# Reshaping a minibinder against a CHAD domain-containing protein

The binder covered a helical surface of a CHAD domain-containing protein from Comamonadaceae, where exposed aromatic rings and leucines lay among lysines, arginines and a few acidic residues. The 87-residue minibinder met this surface with its third and fourth helices and the loop between them.

Target sequence: MRRTGRARAGRAPPPPPLDSDDARRFLRKRLQRLHEQALRDGGRFESLDTDSQHRVRKRLKRLRYLAEFAAPLFETRDEKKSDDKSAAERYLKRLRPAQDALGEFNDEAVAMALYREATAHDARAWFAVGWFSARHAAGAAACREALEKIEGAPRFWKKGRGKS

Starting binder: ESPRDVLEELLDELEEEEDDEDDDLIRELIEIIEEFLDRYERKAGGEDEDEGDKFLVQVELFVEMRRNGISDDAVKEILKVMRKFVR

Folding the sequences together gives this model.
């Protein structure tokens, strides 16, 4: 007697290829959660304190790394045979501006902190502090803008629903 | 709190779990982590934090999938991708 709605012959039931389906289901939930976190982080980025802004950068890195890891599990046969960019590659490309903006913002924050400490020994370090301070608001706005653009990124894990 | 430190702690925990259970998947994961750590130390002594973080995401995913009862067949696909990453 059949136990599923599939119209299968009365043959020995093969082991289902459900191992891939379970992994994809788990990965979809994780990717979606990180994607939504990145959008919330973007909307609040300019109001966050320094430690929270650092955590935004770390969370975006985790989204990127998980997407890179998961990409082969979502690649279709047509994509494997094509020279065209896969859906996953297009998604990852859309993350790059935010990764770059957050990296630059973090690097400048680290540099400014080092020069601020140096002011105790060399008053000329205040020139560097002033320079980085003047750039800070524009850097934060660039991070917000880059994170907000992730909303339009084609989510390769939502194929067949929720895509636009 | 470096990726090396986290991976070494996870390795210790997994080795204890493997001793308590004869689990081929945990044994395979332990081998993959050991191979990664050897490469990681040899190449940069842990300087490439991005490479460490990339691998750590994969290990954490495996552990979380097992703890959530994902089938052994599904987690084997994850191990295949992890081996390609480590090679």
């Amino acid at each position: 007697m059949r136990r599923t709605g599939r119209a299968r012959a009365g043959r020995a039931p093969p082991p289902p290829p459900l191992d891939s389906d379970d992994a994809r289901r788990f990965l979809r939930k994780r990717l979606q959660r990180l994607h939504e976190q990145a959008l919330r982080d973007g909307g609040r980025f300019e109001s966050l304190d320094t430690d929270s802004q650092h955590r935004v950068r770390k969370r975006l890195k985790r989204l990127r790394y998980l997407a890179e890891f998961a990409a082969p599990l979502f690649e279709t046969r047509d994509e494997k045979k094509s020279d065209d960019k896969s859906a996953a590659e297009r998604y990852l490309k859309r993350l790059r501006p935010a990764q770059d903006a957050l990296g630059e913002f973090n690097d400048e924050a680290v540099a400014m902190a080092l020069y601020r400490e140096a002011t105790a020994h060399d008053a000329r370090a205040w020139f560097a502090v002033g320079w980085f301070s003047a750039r800070h608001a524009a850097g934060a706005a660039a991070c917000r803008e880059a994170l907000e653009k992730i909303e339009g990124a084609p989510r390769f894990w939502k194929k067949g629903r929720g895509k636009s | 709190e470096s990726p090396r430190d986290v991976l070494e702690e996870l390795l210790d925990e997994l080795e204890e779990e493997e001793d308590d259970e004869d689990d081929d998947l945990i044994r395979e994961l332990i081998e993959i982590i050991e191979e990664f750590l050897d490469r990681y130390e040899r190449k940069a002594g842990g300087e490439d934090e991005d490479e460490g973080d990339k691998f750590l995401v994969q290990v954490e995913l495996f552990v979380e999938m097992r703890r959530n009862g994902i089938s052994d067949d599904a987690v084997k696909e994850i191990l295949k991708v992890m081996r390609k990453f480590v090679r």

All structures and binding outcomes here were predicted by computer and judged by a model's score for the interface; none was measured.

At the start, binder helix 3 ran from the target's K61 and Y65, past F69, to F26 and R30. The loop touched target F26, and helix 4 lay against target D19, A23 and F69. Each candidate made its replacements in the best design so far and was compared with that design.

## 1. Candidate E60M/I70W

E60M/I70W was predicted to bind far more weakly than the starting design, which was kept. In helix 3, binder E60 had formed a salt bridge with target R62, and in the loop, I70 had packed against target F26. Methionine cannot pair with a charge, and tryptophan may have been too bulky, but no reliable complex emerged to test either idea.

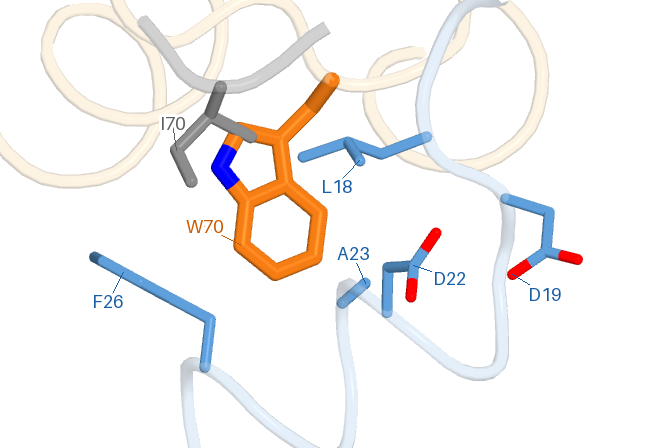
Binder replacement I70W near target D22, A23 and F26, with the old side chain gray, the new one orange and target residues blue. Here and below, any dashes link polar atoms that lie close in one sampled model; only those that persist from model to model count as bonds in the text.

## 2. Candidate K54E/E64K

The charge reversals K54E/E64K, both in helix 3, were expected to reduce affinity sharply and were dropped. Binder K54 had rested on target Y65, while E64 had touched target F26 and paired with R30. The model could not place the variant with confidence. A lysine facing that arginine would plausibly turn attraction into repulsion, although K54E may also have contributed.

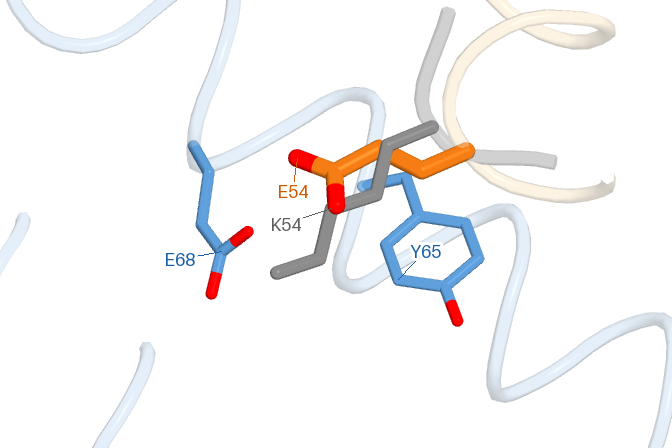
Binder replacement K54E with target Y65 and E68.

## 3. Candidate A74L/M82Q

A74L/M82Q, in helix 4, was greatly inferior by the score and was discarded. Binder A74 had sat against target D19 and A23, and M82 against the ring of target F69. With no dependable pose, the cause remained open: leucine may have crowded a close approach, or polar glutamine may have made a poor partner for the ring.

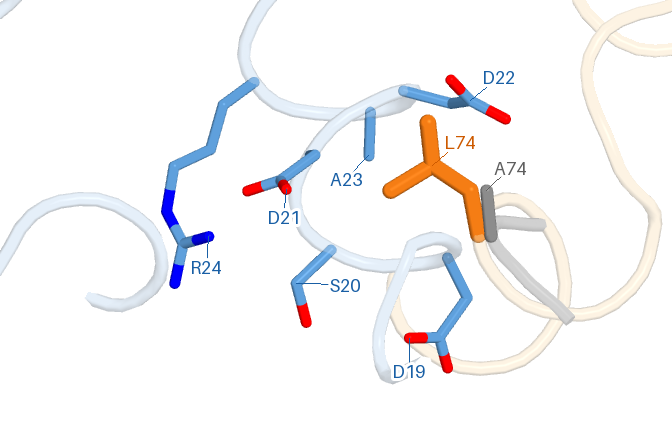
Binder replacement A74L near target D19, D22 and A23, with the variant laid onto the earlier design's pose.

## 4. Candidate V57W/V81W

V57W/V81W left predicted affinity essentially unchanged, so the starting design stayed. In helix 3, binder W57 kept the valine's contacts with target Y65 and L66 and also reached R62 and F69. In helix 4, W81 still lay on F69. However, the binder shifted, losing the hydrogen bond from its D50 to target Y65 and the packing of its L61 on target L27. Gains and losses may have cancelled.

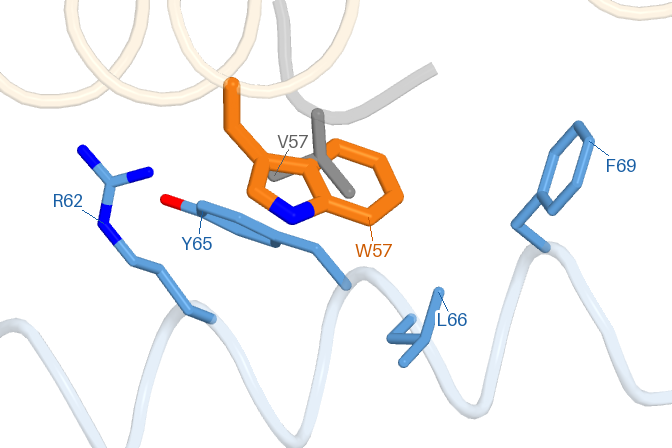
Binder replacement V57W among target R62, Y65, L66 and F69.

## 5. Candidate L61Y/A74H

With L61Y/A74H, binding was predicted to be much weaker, and the pair was rejected. Binder L61, in helix 3, had nestled among target F26, L27 and F69, a hydrophobic setting that suits leucine. Tyrosine added bulk and a hydroxyl there, while histidine enlarged the alanine facing target D19 and A23. Either could have obstructed the fit, but the predicted arrangement was too uncertain to tell.

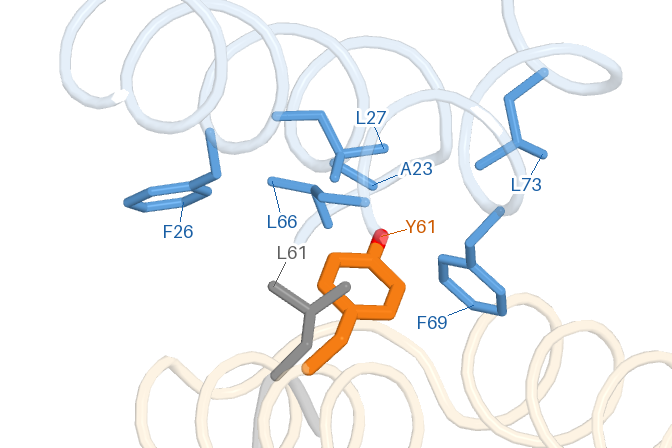
Binder replacement L61Y among target F26, L27, L66 and F69.

## 6. Candidate D53E/E64D

D53E/E64D was expected to enhance affinity and became the best design so far. Both helix 3 positions stayed acidic and kept their partners: the longer E53 lay on target Y65, and the shorter D64 touched target F26 and paired with R30. Elsewhere, binder S71 gained a hydrogen bond to target D19, and binder E77 no longer sat close to that like charge. These indirect changes may explain the gain, which could not be assigned to either replacement alone.

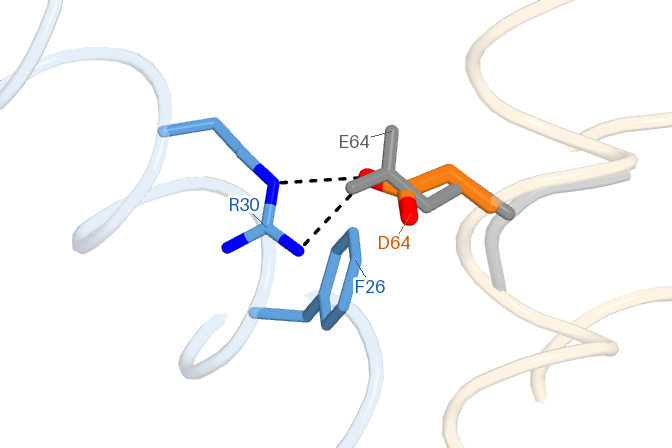
Binder replacement E64D with target F26 and R30.

## 7. Candidate Q58K/L61T

By the score, Q58K/L61T was inferior to the D53E/E64D design and was set aside. Binder K58 touched target F69, as the glutamine had. T61 also kept F69 but lost the leucine's contacts with target F26 and L27. A small, polar threonine probably filled this hydrophobic patch poorly, and a new salt bridge from binder E53 to target R62 apparently did not compensate.

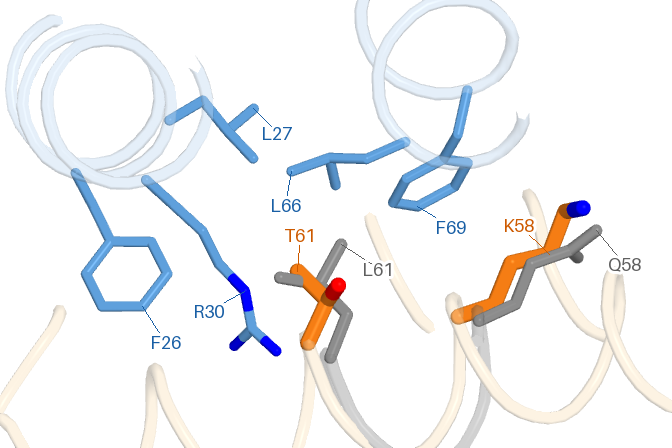
Binder replacements Q58K and L61T near target F26, L27 and F69.

## 8. Candidate D50Y/A74Q

Weaker binding was predicted for D50Y/A74Q, so it was not kept. In helix 3, binder D50 had paired with target K61 and hydrogen-bonded to Y65, whereas the uncharged Y50 merely packed against Y65. Binder Q74 reached beyond target D19 to touch D22 and bond to the A23 backbone, but binder S71 lost its bond to D19. The forfeited polar contacts may have outweighed the new ones.

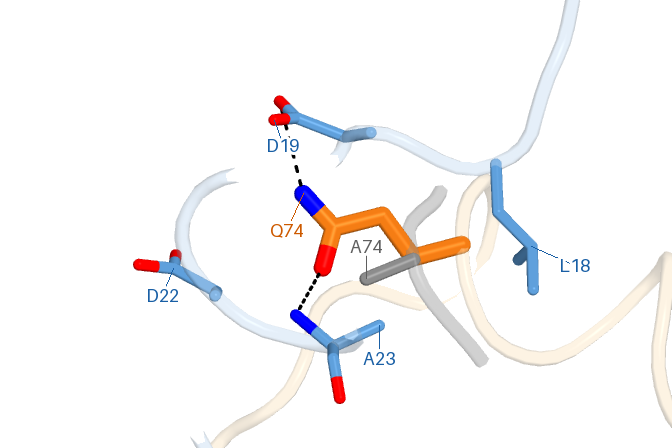
Binder replacement A74Q near target D19, D22 and A23.

## 9. Candidate K54W/S71K

K54W/S71K was expected to reduce affinity greatly and went no further. Binder W54 stayed on target Y65 and removed a positive charge near target R64. In the loop, K71 touched target D19 without the serine's hydrogen bond. The binder also moved, separating its E53 from target Y65 and its V57 from L66, and breaking the D50 bond to Y65. The larger side chains may have unseated helix 3.

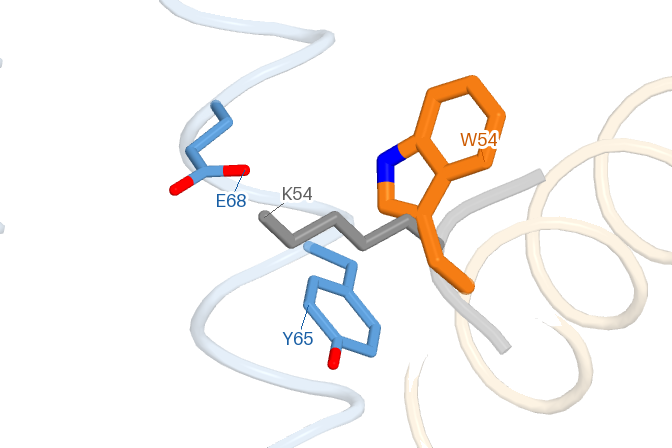
Binder replacement K54W with target Y65 and E68.

## 10. Candidate S71R/E77T

The score ranked S71R/E77T as far inferior, leaving the best design so far unchanged. Binder R71 gave up the hydrogen bond to target D19 and only grazed P17 and L18. In helix 4, T77 traded a faint contact with target S20 for another with L73. Binder D73 and A74 also left target D19. As with lysine, a long basic residue at 71 seemed a poor fit despite the nearby acid.

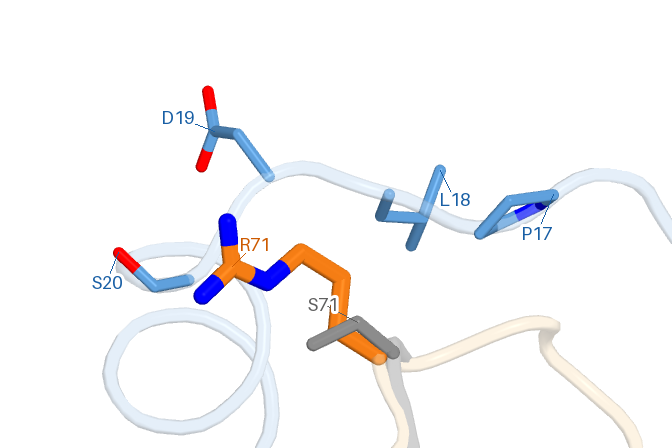
Binder replacement S71R near target P17, L18 and D19, with the old binder laid onto the new pose.

## 11. Candidate E53Y/N68R

E53Y/N68R was predicted to bind much more weakly and was abandoned. The new helix 3 residues kept the old partners, Y53 on target Y65 and R68 on target F26. Yet the pose changed: binder D64 and I70 both came off F26, and S71 lost its bond to target D19. These losses clustered around position 68, hinting that arginine disturbed the packing there.

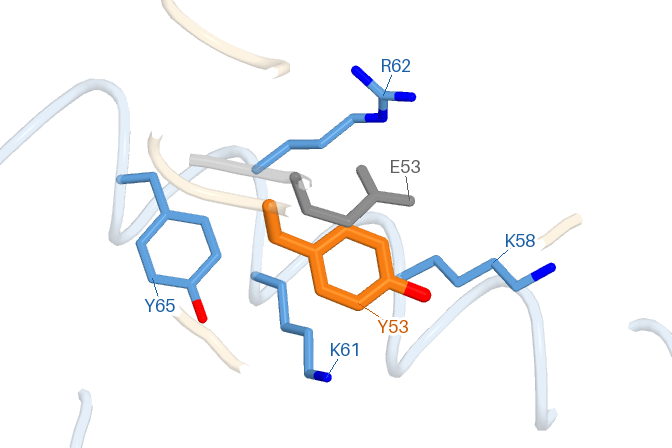
Binder replacement E53Y near target K61, R62 and Y65.

## 12. Candidate E53Y/E60D

E53Y/E60D was about level by the score and was not adopted. Binder Y53 again lay on target Y65, while the shorter D60 lost the salt bridge to target R62 and found no lasting partner. That bridge therefore seemed dispensable, unless the tyrosine offset its loss. The apparent tolerance of Y53 also made N68R the likelier cause of the previous decline.

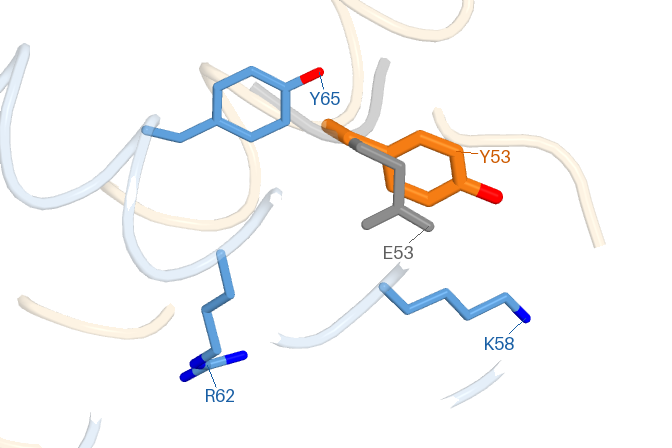
Binder replacement E53Y near target K58, R62 and Y65.

## 13. Candidate Q58N/D64T

A large reduction in affinity was expected from Q58N/D64T, which was discarded. Binder Q58 had reached target F69, and D64 had touched target F26 while pairing with R30. No trustworthy pose was found. Together with E64K, this suggested that position 64 needed an acid, although the shorter asparagine at 58 could have shared the blame.

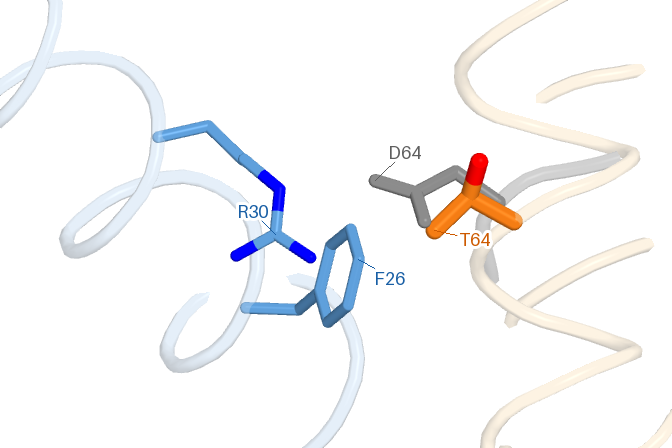
Binder replacement D64T near target F26 and R30, with the variant laid onto the earlier design's pose.

## 14. Candidate E77K/I78A

E77K/I78A, in helix 4, was predicted to bind more weakly and was not retained. Binder K77 packed against target L73, where the glutamate had only brushed S20. A78 still touched target F69, but with less hydrophobic surface to offer than isoleucine. Binder D50 and S71 also lost their hydrogen bonds to target Y65 and D19, respectively, suggesting a looser fit overall.

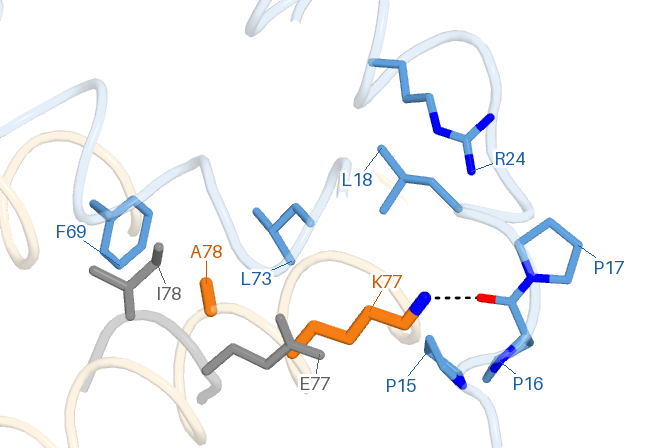
Binder replacements E77K and I78A near target R24, F69 and L73.

## 15. Candidate I70V/A74G

I70V/A74G was predicted to bind more tightly and was carried forward. Binder V70 kept the isoleucine's contact with target F26 and added D22 and A23. G74 no longer packed on target D19 and only skimmed D22 and A23. Binder S71 exchanged its bond to D19 for hydrogen bonding with D22, including through the backbone, and binder E77 gained a salt bridge to target R24. Together, the smaller residues probably let the loop settle closer.

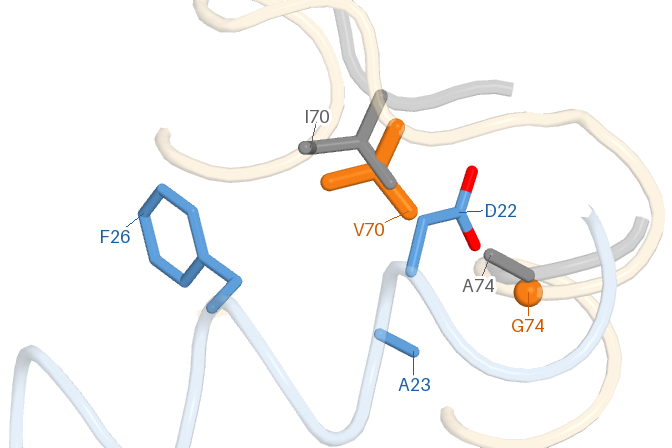
Binder replacements I70V and A74G near target D22, A23 and F26, with the old binder laid onto the new pose.

## What the predictions favored

The best design overall carried D53E/E64D/I70V/A74G. It was far superior to the start by the score, and its interface was modelled with confidence.

Final binder: ESPRDVLEELLDELEEEEDDEDDDLIRELIEIIEEFLDRYERKAGGEDEDEGEKFLVQVELFVDMRRNGVSDDGVKEILKVMRKFVR

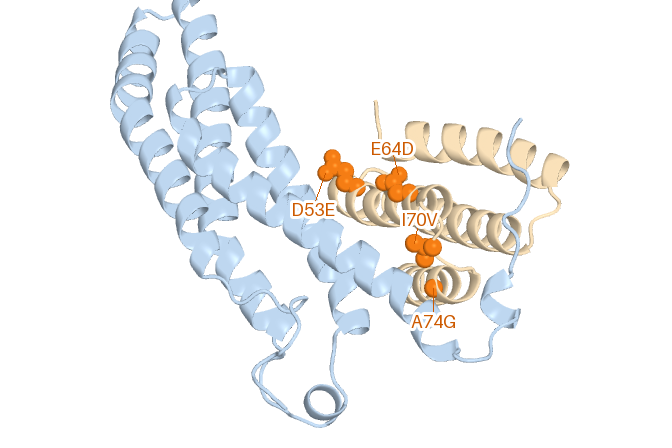
The whole final complex, with the target pale blue, the binder pale orange and the side chains that differ from the start as orange spheres.

The predictions favored a hydrophobic core bordered by acids. Binder L61 lay among target F26, L27, L66 and F69, with M65 also on F26, V57 on Y65 and L66, and I78, V81 and M82 on F69. Medium-sized nonpolar side chains suited this core, and tryptophans at 57 and 81 brought no net gain. Around it, binder D50 and E53 paired with target K61, D64 with R30, and E77 with R24. Binder E60 paired with target R62 but seemed less essential.

Near target D22 and A23, the predictions preferred small binder residues: valine at 70, a hydrogen-bonding serine at 71 and glycine at 74. They argued against enlarging those positions, making 61 polar, placing arginine at 68, or removing the acid at 50 or 64. Because every replacement was tested in a pair, these preferences for single positions remained inferences.